Designing a minibinder for SsrA-binding protein

This site on SsrA-binding protein, from candidate-phyla bacteria, poses a mixed chemical problem. Water-avoiding side chains lie among charged arginines and lysines, across strands, loops and a short stretch of helix, and a 93-residue minibinder has to accommodate both kinds of surface. All structures and outcomes here come from computer prediction, and none is confirmed by experiment.

Target sequence: MGEFVIATNKRAYHDYELLAQYEAGIVLTGNEIKAVRAKKVNLQGSFARVRYTRDVGEPELVVFNLHIGAGEIPTRTRKLLLHRGEIQKLIGKLQEKRLTLIPVRLYLKRGRAKLELGLGRGRKQYEKRERLKQKHRKRDLERELRAS

Starting binder: SEIEVIRELERAVSTALSFPDLKSPEELAEVIRRVEAGETLTYEKNGFRLILYKDEGEPVVRIISLATGRHFLAGISEDGLSAAYQLTPEEIQ

Modelled complex:
Amino acid sequence: MGEFVIATNKRAYHDYELLAQYEAGIVLTGNEIKAVRAKKVNLQGSFARVRYTRDVGEPELVVFNLHIGAGEIPTRTRKLLLHRGEIQKLIGKLQEKRLTLIPVRLYLKRGRAKLELGLGRGRKQYEKRERLKQKHRKRDLERELRAS
Amino acid sequence: SEIEVIRELERAVSTALSFPDLKSPEELAEVIRRVEAGETLTYEKNGFRLILYKDEGEPVVRIISLATGRHFLAGISEDGLSAAYQLTPEEIQ
Repeated sequence: MGEFVIATNKRAYHDYELLAQYEAGIVLTGNEIKAVRAKKVNLQGSFARVRYTRDVGEPELVVFNLHIGAGEIPTRTRKLLLHRGEIQKLIGKLQEKRLTLIPVRLYLKRGRAKLELGLGRGRKQYEKRERLKQKHRKRDLERELRAS
Repeated sequence: SEIEVIRELERAVSTALSFPDLKSPEELAEVIRRVEAGETLTYEKNGFRLILYKDEGEPVVRIISLATGRHFLAGISEDGLSAAYQLTPEEIQ
């Protein structure tokens, strides 16, 4: 595969049914690519959106709330790069109700940072109940630790 | 300032993506073949110098701001640009 995984968003697989995936390049400062190489990355809570500039109206893909442990604003909004024609195809798919783009992995491919995006739909109610059960087990552990 | 670096990085990437010679798949493929054969290609647009060359066996574009002297590097292929970042002074030389 020639890929070196930096970070994985395991919660995304629990929260979403992932219907498609895309590989995006990510636009980083020098300090940020250095931090990525040092695995100072957290994908949890991040998401991607298509936005348009008011002046030109051209679509661009950005990622919000992606934590890279560098710079003054570790969660700054970052530009993503897709293959030719992919953004238009993706816009069409995002018009479907309740689809979200979720970063699922960040990896290095030949030294360059890549972000795998999952196009996902929120999971059904019984899957959310399973997630809640895991939360309760976590709280039980925390209570146990406080009692010690 | 980091904010000004980020804004310039985004302008640099936008400039490279909008470059006319790199917009068609056929023209981009030809440029990539020339770079893979060892050619260095230089262009100027929007206050940036774009230098395409082979770096460690892969085509890249070095994007240099004529206003600030900042250097940015991005991978380039038939499919367009990939991950881009500012080079540190050590990476420049």

Each round mutates the working design, the best binder so far, and is judged against it. Mutations are always in the binder.

Round 1. Q: L9, in the binder's first helix, rests against target V27, L28 and T29. Binder E56 has no steady contact, and P59 only grazes target R112. What do L9->D, E56->D and P59->S do together?
A: The variant comes out far behind in the prediction, with no reliable placement on the target. Putting a charge against a largely nonpolar patch is a plausible cause, though the three mutations cannot be separated.

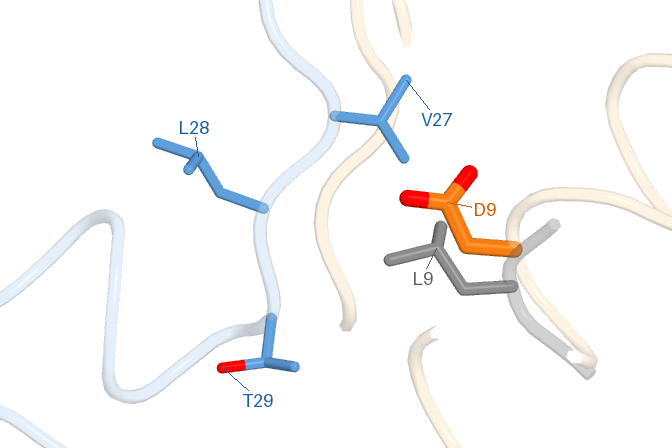
L9->D overlaid on the working design near target V27, L28 and T29, with the old side chain gray, the new one orange and target residues blue. Each close-up shows one of several predicted models, with close polar atoms joined by dashes; the discussion ignores those that don't recur across predictions.

Round 2. Q: Binder I6, on the same helix, touches target T29 and R76. Loop residue D79 lies against target H83 and shares a backbone hydrogen bond with target R84. How do I6->L and D79->Q fare?
A: The pair is predicted to bind much worse, and the model cannot settle on a complex. Leucine branches differently from isoleucine and may fit less well, but either mutation could be responsible.

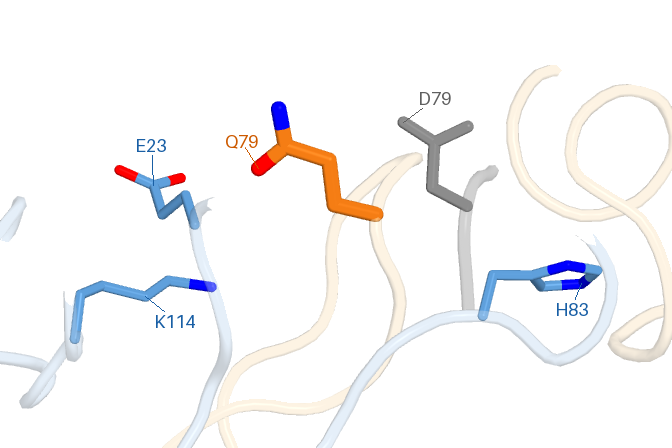
D79->Q with target E23, H83 and K114.

Round 3. Q: A84, in the binder's fifth strand, forms a backbone hydrogen bond with target L28. What happens when A84->I joins D79->W, in the loop beside target H83 and R84?
A: The design falls far behind in the prediction and has no dependable docking position. Both mutations add bulk, so crowding is a reasonable guess.

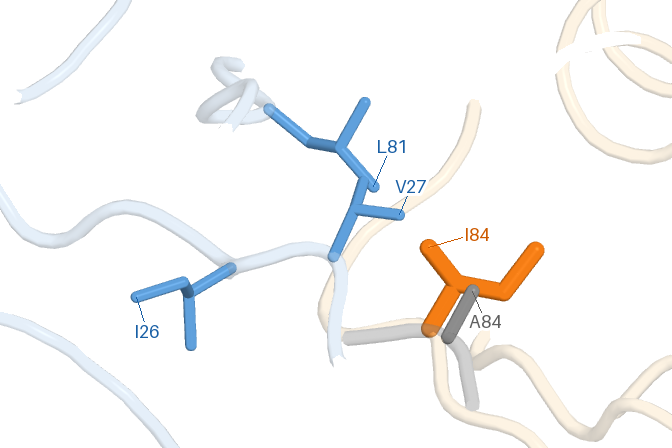
A84->I with target I26, V27 and L81.

Round 4. Q: What does L9->S do alone, at the helix position touching target V27, L28 and T29?
A: Predicted binding is much worse, with no trustworthy arrangement of the two chains. Serine is uncharged, so the simplest reading of rounds 1 and 4 is that this patch needs leucine's nonpolar bulk.

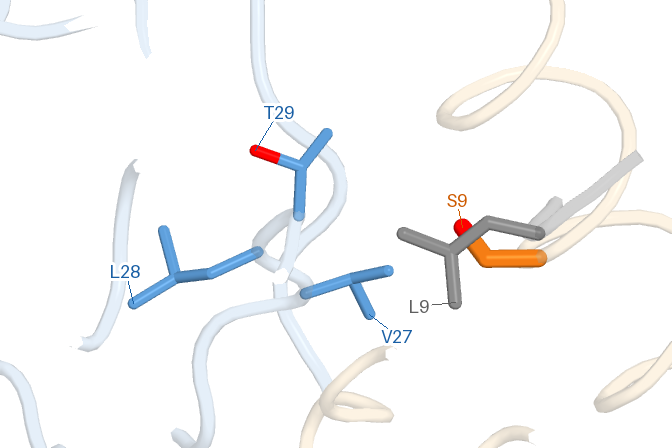
L9->S overlaid on the working design near target V27, L28 and T29.

Round 5. Q: Binder I6 contacts target T29 and R76, and A83, in the fifth strand, contacts target R112. What follows from I6->Y with A83->S?
A: This variant comes out far behind, and the prediction leaves its placement uncertain. Both replacements of I6 accompany large losses, hinting that its shape matters, but neither is tested alone.

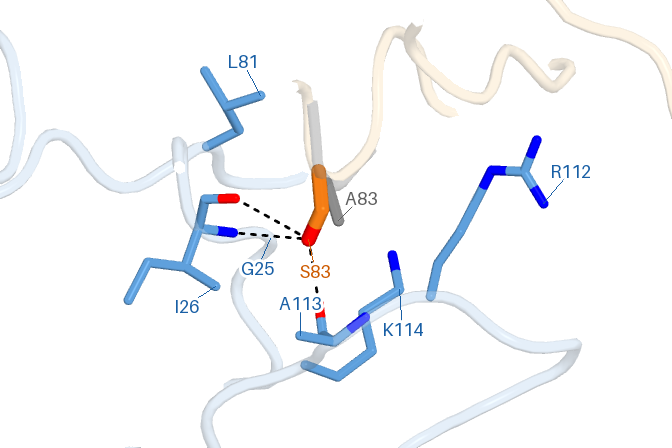
A83->S with target G25, I26, L81, R112, A113 and K114.

Round 6. Q: Binder L17, in the first helix, just brushes target K79 and L81, while the backbone of loop residue K23 hydrogen-bonds to target R84. How do L17->Y and K23->L compare?
A: The prediction is about level, so neither is kept. Y17 hydrogen-bonds to the target's L82 backbone and, through its own backbone, to target R84. Binder D21 gains a salt bridge to R84, and T88 meets target K34. However, position 23 loses its contact and binder V13 leaves target K79, so gains and losses may cancel.

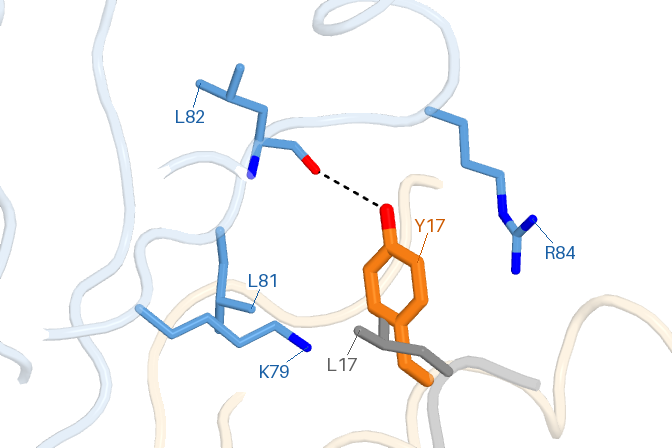
L17->Y with target K79, L81, L82 and R84.

Round 7. Q: In the binder's fifth strand, A83 touches target R112, while Q86 pairs its backbone with target L28 and touches T29. What is the effect of A83->F with Q86->E?
A: The pair is predicted to bind far better and enters the working design. F83 lies against R112, and E86 keeps the old contacts while adding a hydrogen bond to the target's G30 backbone. Binder D55 gains a salt bridge to R112 and binder L81 meets target L81, though binder E58 leaves target R110. An aromatic ring offers arginine a broad surface, which may help, but the two mutations share the credit.

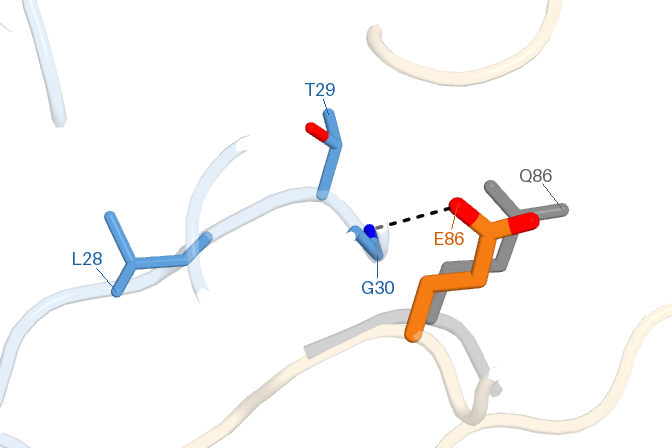
Q86->E with target L28, T29 and G30.

Round 8. Q: Binder D79 still touches target H83 and bonds to the R84 backbone. What does D79->S do by itself?
A: Predicted binding is essentially unchanged, and D79 stays. Serine preserves both contacts and adds a hydrogen bond to H83. The negative charge appears dispensable, perhaps because the link to R84 uses only backbone atoms.

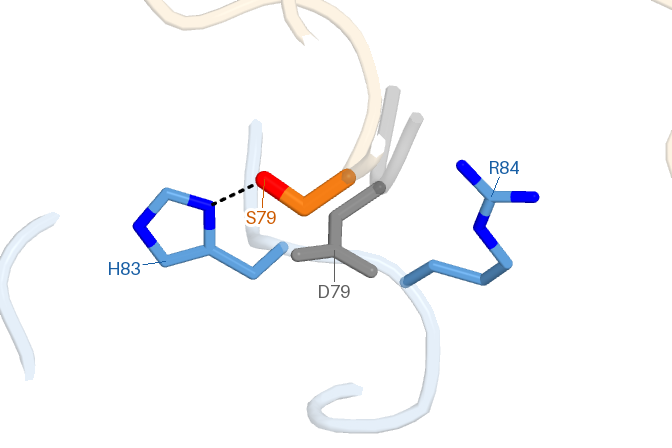
D79->S with target H83 and R84.

Round 9. Q: Binder E2, in the first helix, touches target G71 and hydrogen-bonds to the E72 backbone, close to that residue's like charge. D55, in the second strand, forms a salt bridge with target R112. What about E2->M and D55->W, plus D79->Q beside target H83 and R84?
A: The trio comes out behind in the prediction. M2 retains only the G71 contact, W55 scarcely reaches R112, and Q79 keeps the old contacts. Binder E58 also switches from target R112 to R110. Losing both salt bridges to R112 is a likely cost, though it is not isolated.

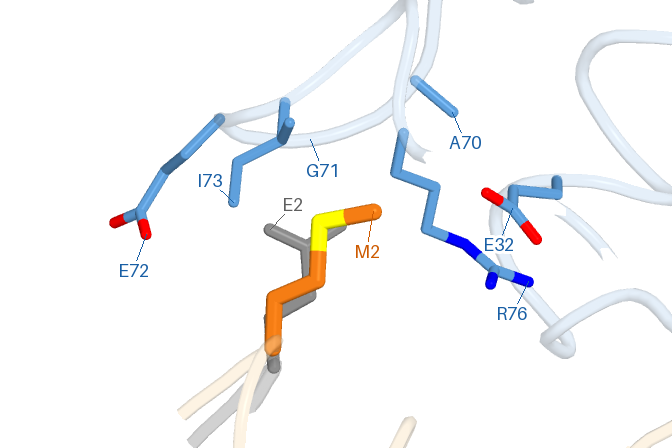
E2->M with target E32, A70, G71, E72, I73 and R76.

Round 10. Q: In the working design, A84 touches target V27 and pairs with the L28 backbone. How does A84->Y fare?
A: It is predicted to bind much worse. Y84 keeps both contacts, and binder E2 now also rests on target E72, so the contacts do not explain the drop. A large ring may strain the fit where the two backbones meet.

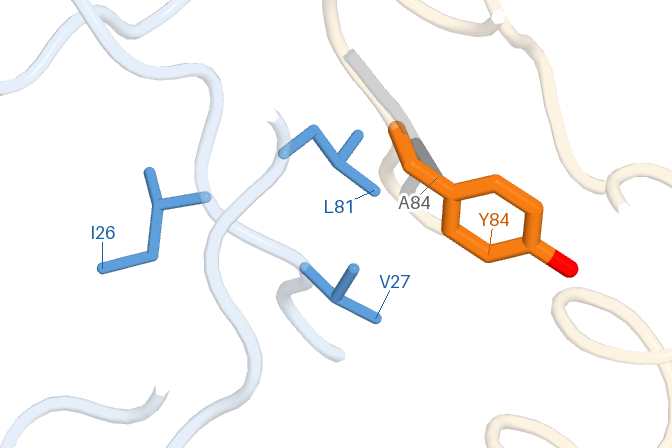
A84->Y with target I26, V27 and L81.

Round 11. Q: Binder E2 sits by target G71 and E72, and E86 contacts target L28, T29 and G30. What comes of E2->L with the reversal E86->Q?
A: The prediction shows no clear difference, and the working design stands. L2 trades the old contacts for target I73, while Q86 keeps all of its own, including the G30 hydrogen bond. Unless the effects cancel, neither charge is essential, which points tentatively to F83 as the larger contributor in round 7.

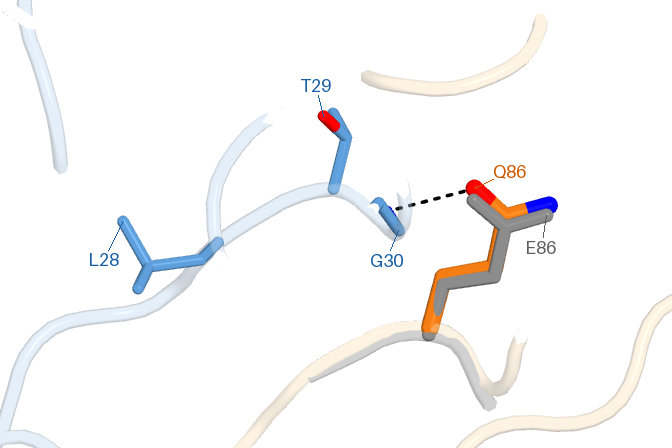
E86->Q with target L28, T29 and G30.

Round 12. Q: What does A84->V do at the strand position that meets target V27 and L28?
A: Valine comes out behind in the prediction, though by less than tyrosine. The contacts are again unchanged. Together with the isoleucine in round 3, this suggests there is little room for more than alanine's methyl group.

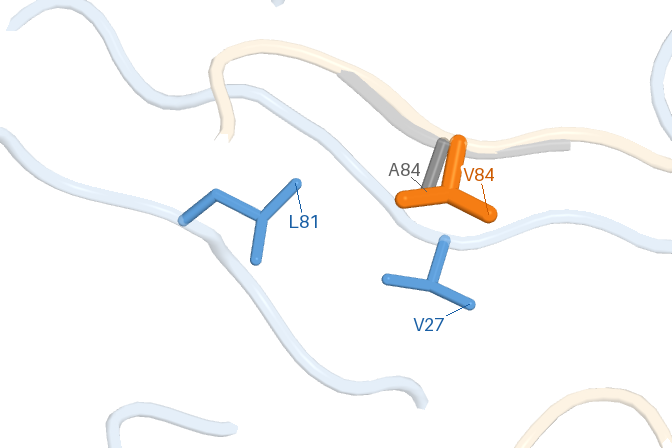
A84->V with target V27 and L81.

Round 13. Q: Y85, in the binder's fifth strand, touches target L28 and hydrogen-bonds to target R112. Its neighbor E86 contacts target L28, T29 and G30. How do Y85->K and E86->K perform?
A: Predicted binding is far worse, and no convincing complex emerges. The pair removes an aromatic ring and brings two positive charges toward an arginine-rich surface, and either could hurt.

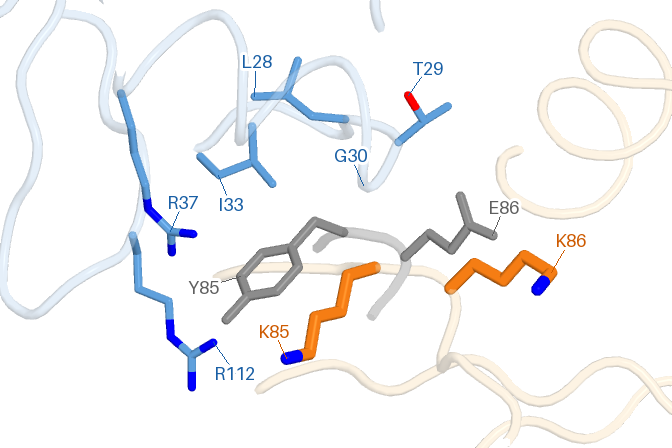
Y85->K and E86->K with target L28, T29, G30, I33, R37 and R112.

Round 14. Q: Binder E91, in the loop after the fifth strand, forms a salt bridge with target R37. What happens with the shorter acid, E91->D?
A: It comes out ahead in the prediction and joins the working design. D91 has no steady target contact, but binder E90 gains a salt bridge with target K34. The loop may sit more comfortably with that pairing, although the contacts alone do not establish why.

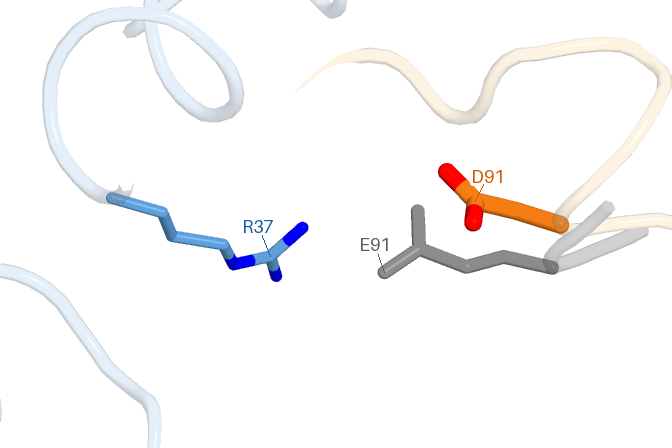
E91->D with target R37.

Round 15. Q: Binder E10, in the first helix, has no steady target contact, while Y85 now rests on target L28, I33 and R112. What do E10->L and Y85->R do?
A: The variant is predicted to bind much worse. It docks differently, with R85 against target Q95 and L10 grazing target Y52. Losing the tyrosine may weaken the original site, while the exposed leucine could encourage another.

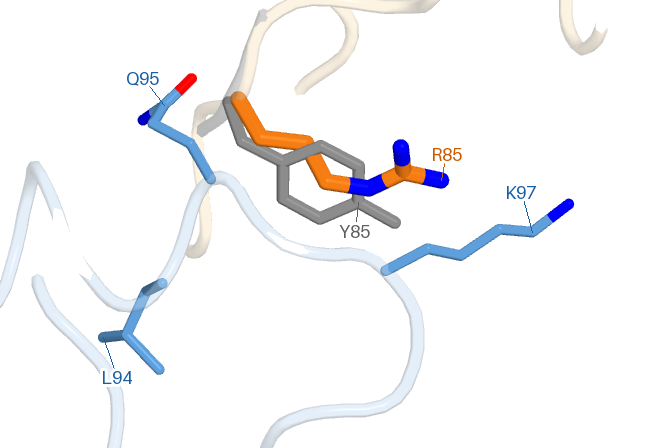
Y85->R with target L94, Q95 and K97, the two binders overlaid.

Round 16. Q: What if Y85->R, at the position touching target L28, I33 and R112, is paired with D79->Y, beside target H83 and R84?
A: This combination comes out behind in the prediction. Y79 keeps the loop's contacts. R85 still reaches L28 and I33, but loses R112 and sits near the like charge of target R37. That repulsion probably outweighs any relief from binder E2 no longer lying near target E32.

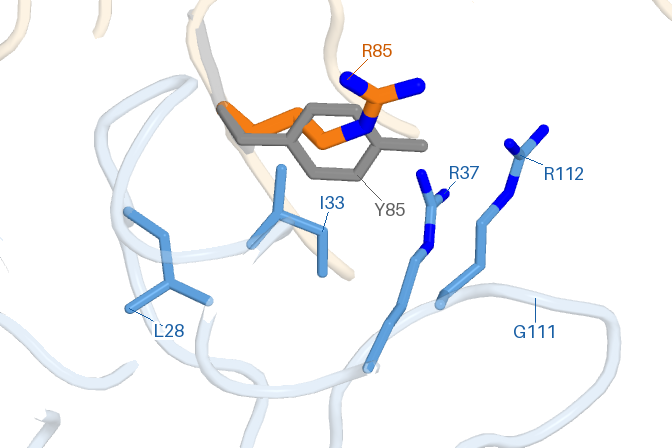
Y85->R with target L28, I33, R37, G111 and R112.

Round 17. Q: In the first helix, binder L17 grazes target K79 and P20 has no steady contact. D79 meets target H83 and R84. What is the result of L17->Y, P20->M and D79->Y?
A: The three are predicted to bind better and are carried forward. Y17 rests on target L81, M20 brushes target R84, and Y79 keeps the loop's contacts. Binder D21 gains a salt bridge with R84, while binder E78 loses a backbone hydrogen bond to it and binder L81 leaves target L81. The helix may grip this region better, but no single mutation can be credited.

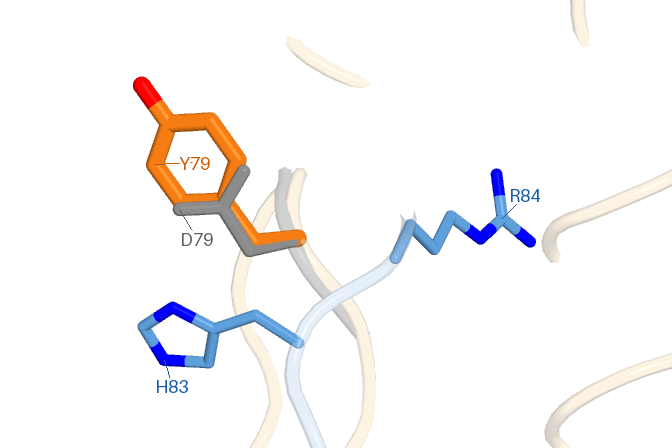
D79->Y with target H83 and R84.

The best design overall is the one from round 17, carrying L17->Y, P20->M, D79->Y, A83->F, Q86->E and E91->D. It is predicted to bind far better than the starting binder, with a confidently modelled interface.

Final binder: SEIEVIRELERAVSTAYSFMDLKSPEELAEVIRRVEAGETLTYEKNGFRLILYKDEGEPVVRIISLATGRHFLAGISEYGLSFAYELTPEDIQ

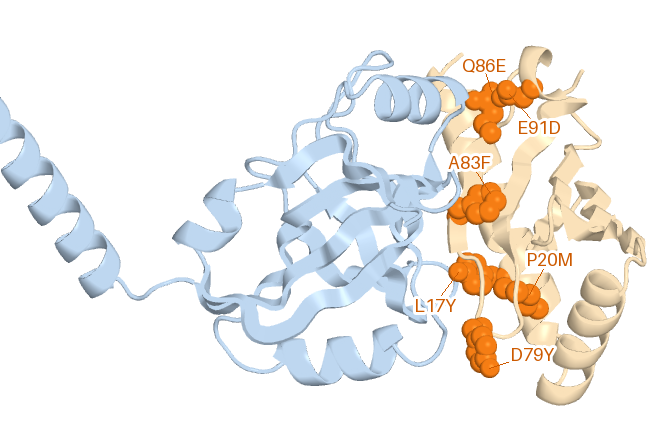
The final complex, with the target pale blue, the binder pale orange and side chains that differ from the start as orange spheres.

What does this target want? The predictions favor a binder strand whose positions 84 and 86 pair with the backbone of target L28. That strand does best with a small alanine at 84, flanked by aromatic rings: F83 against target R112, and Y85 against target L28, I33 and R112. Position 86 appears to accept glutamate or glutamine.

Alongside it, the predictions favor a nonpolar helix face, with L9 on target V27, L28 and T29 and, less certainly, I6 near target R76 and Y17 on target L81. Acids suit the surrounding positive charges, with binder D55 and E58 at target R112 and D21 at target R84. Binder position 79 keeps its backbone bond with several different side chains, and aspartate is favored over glutamate at 91. The changes to avoid are polar residues at 9, extra bulk at 84, positive charge at 85 and, probably, stripping R112 of its acidic partners.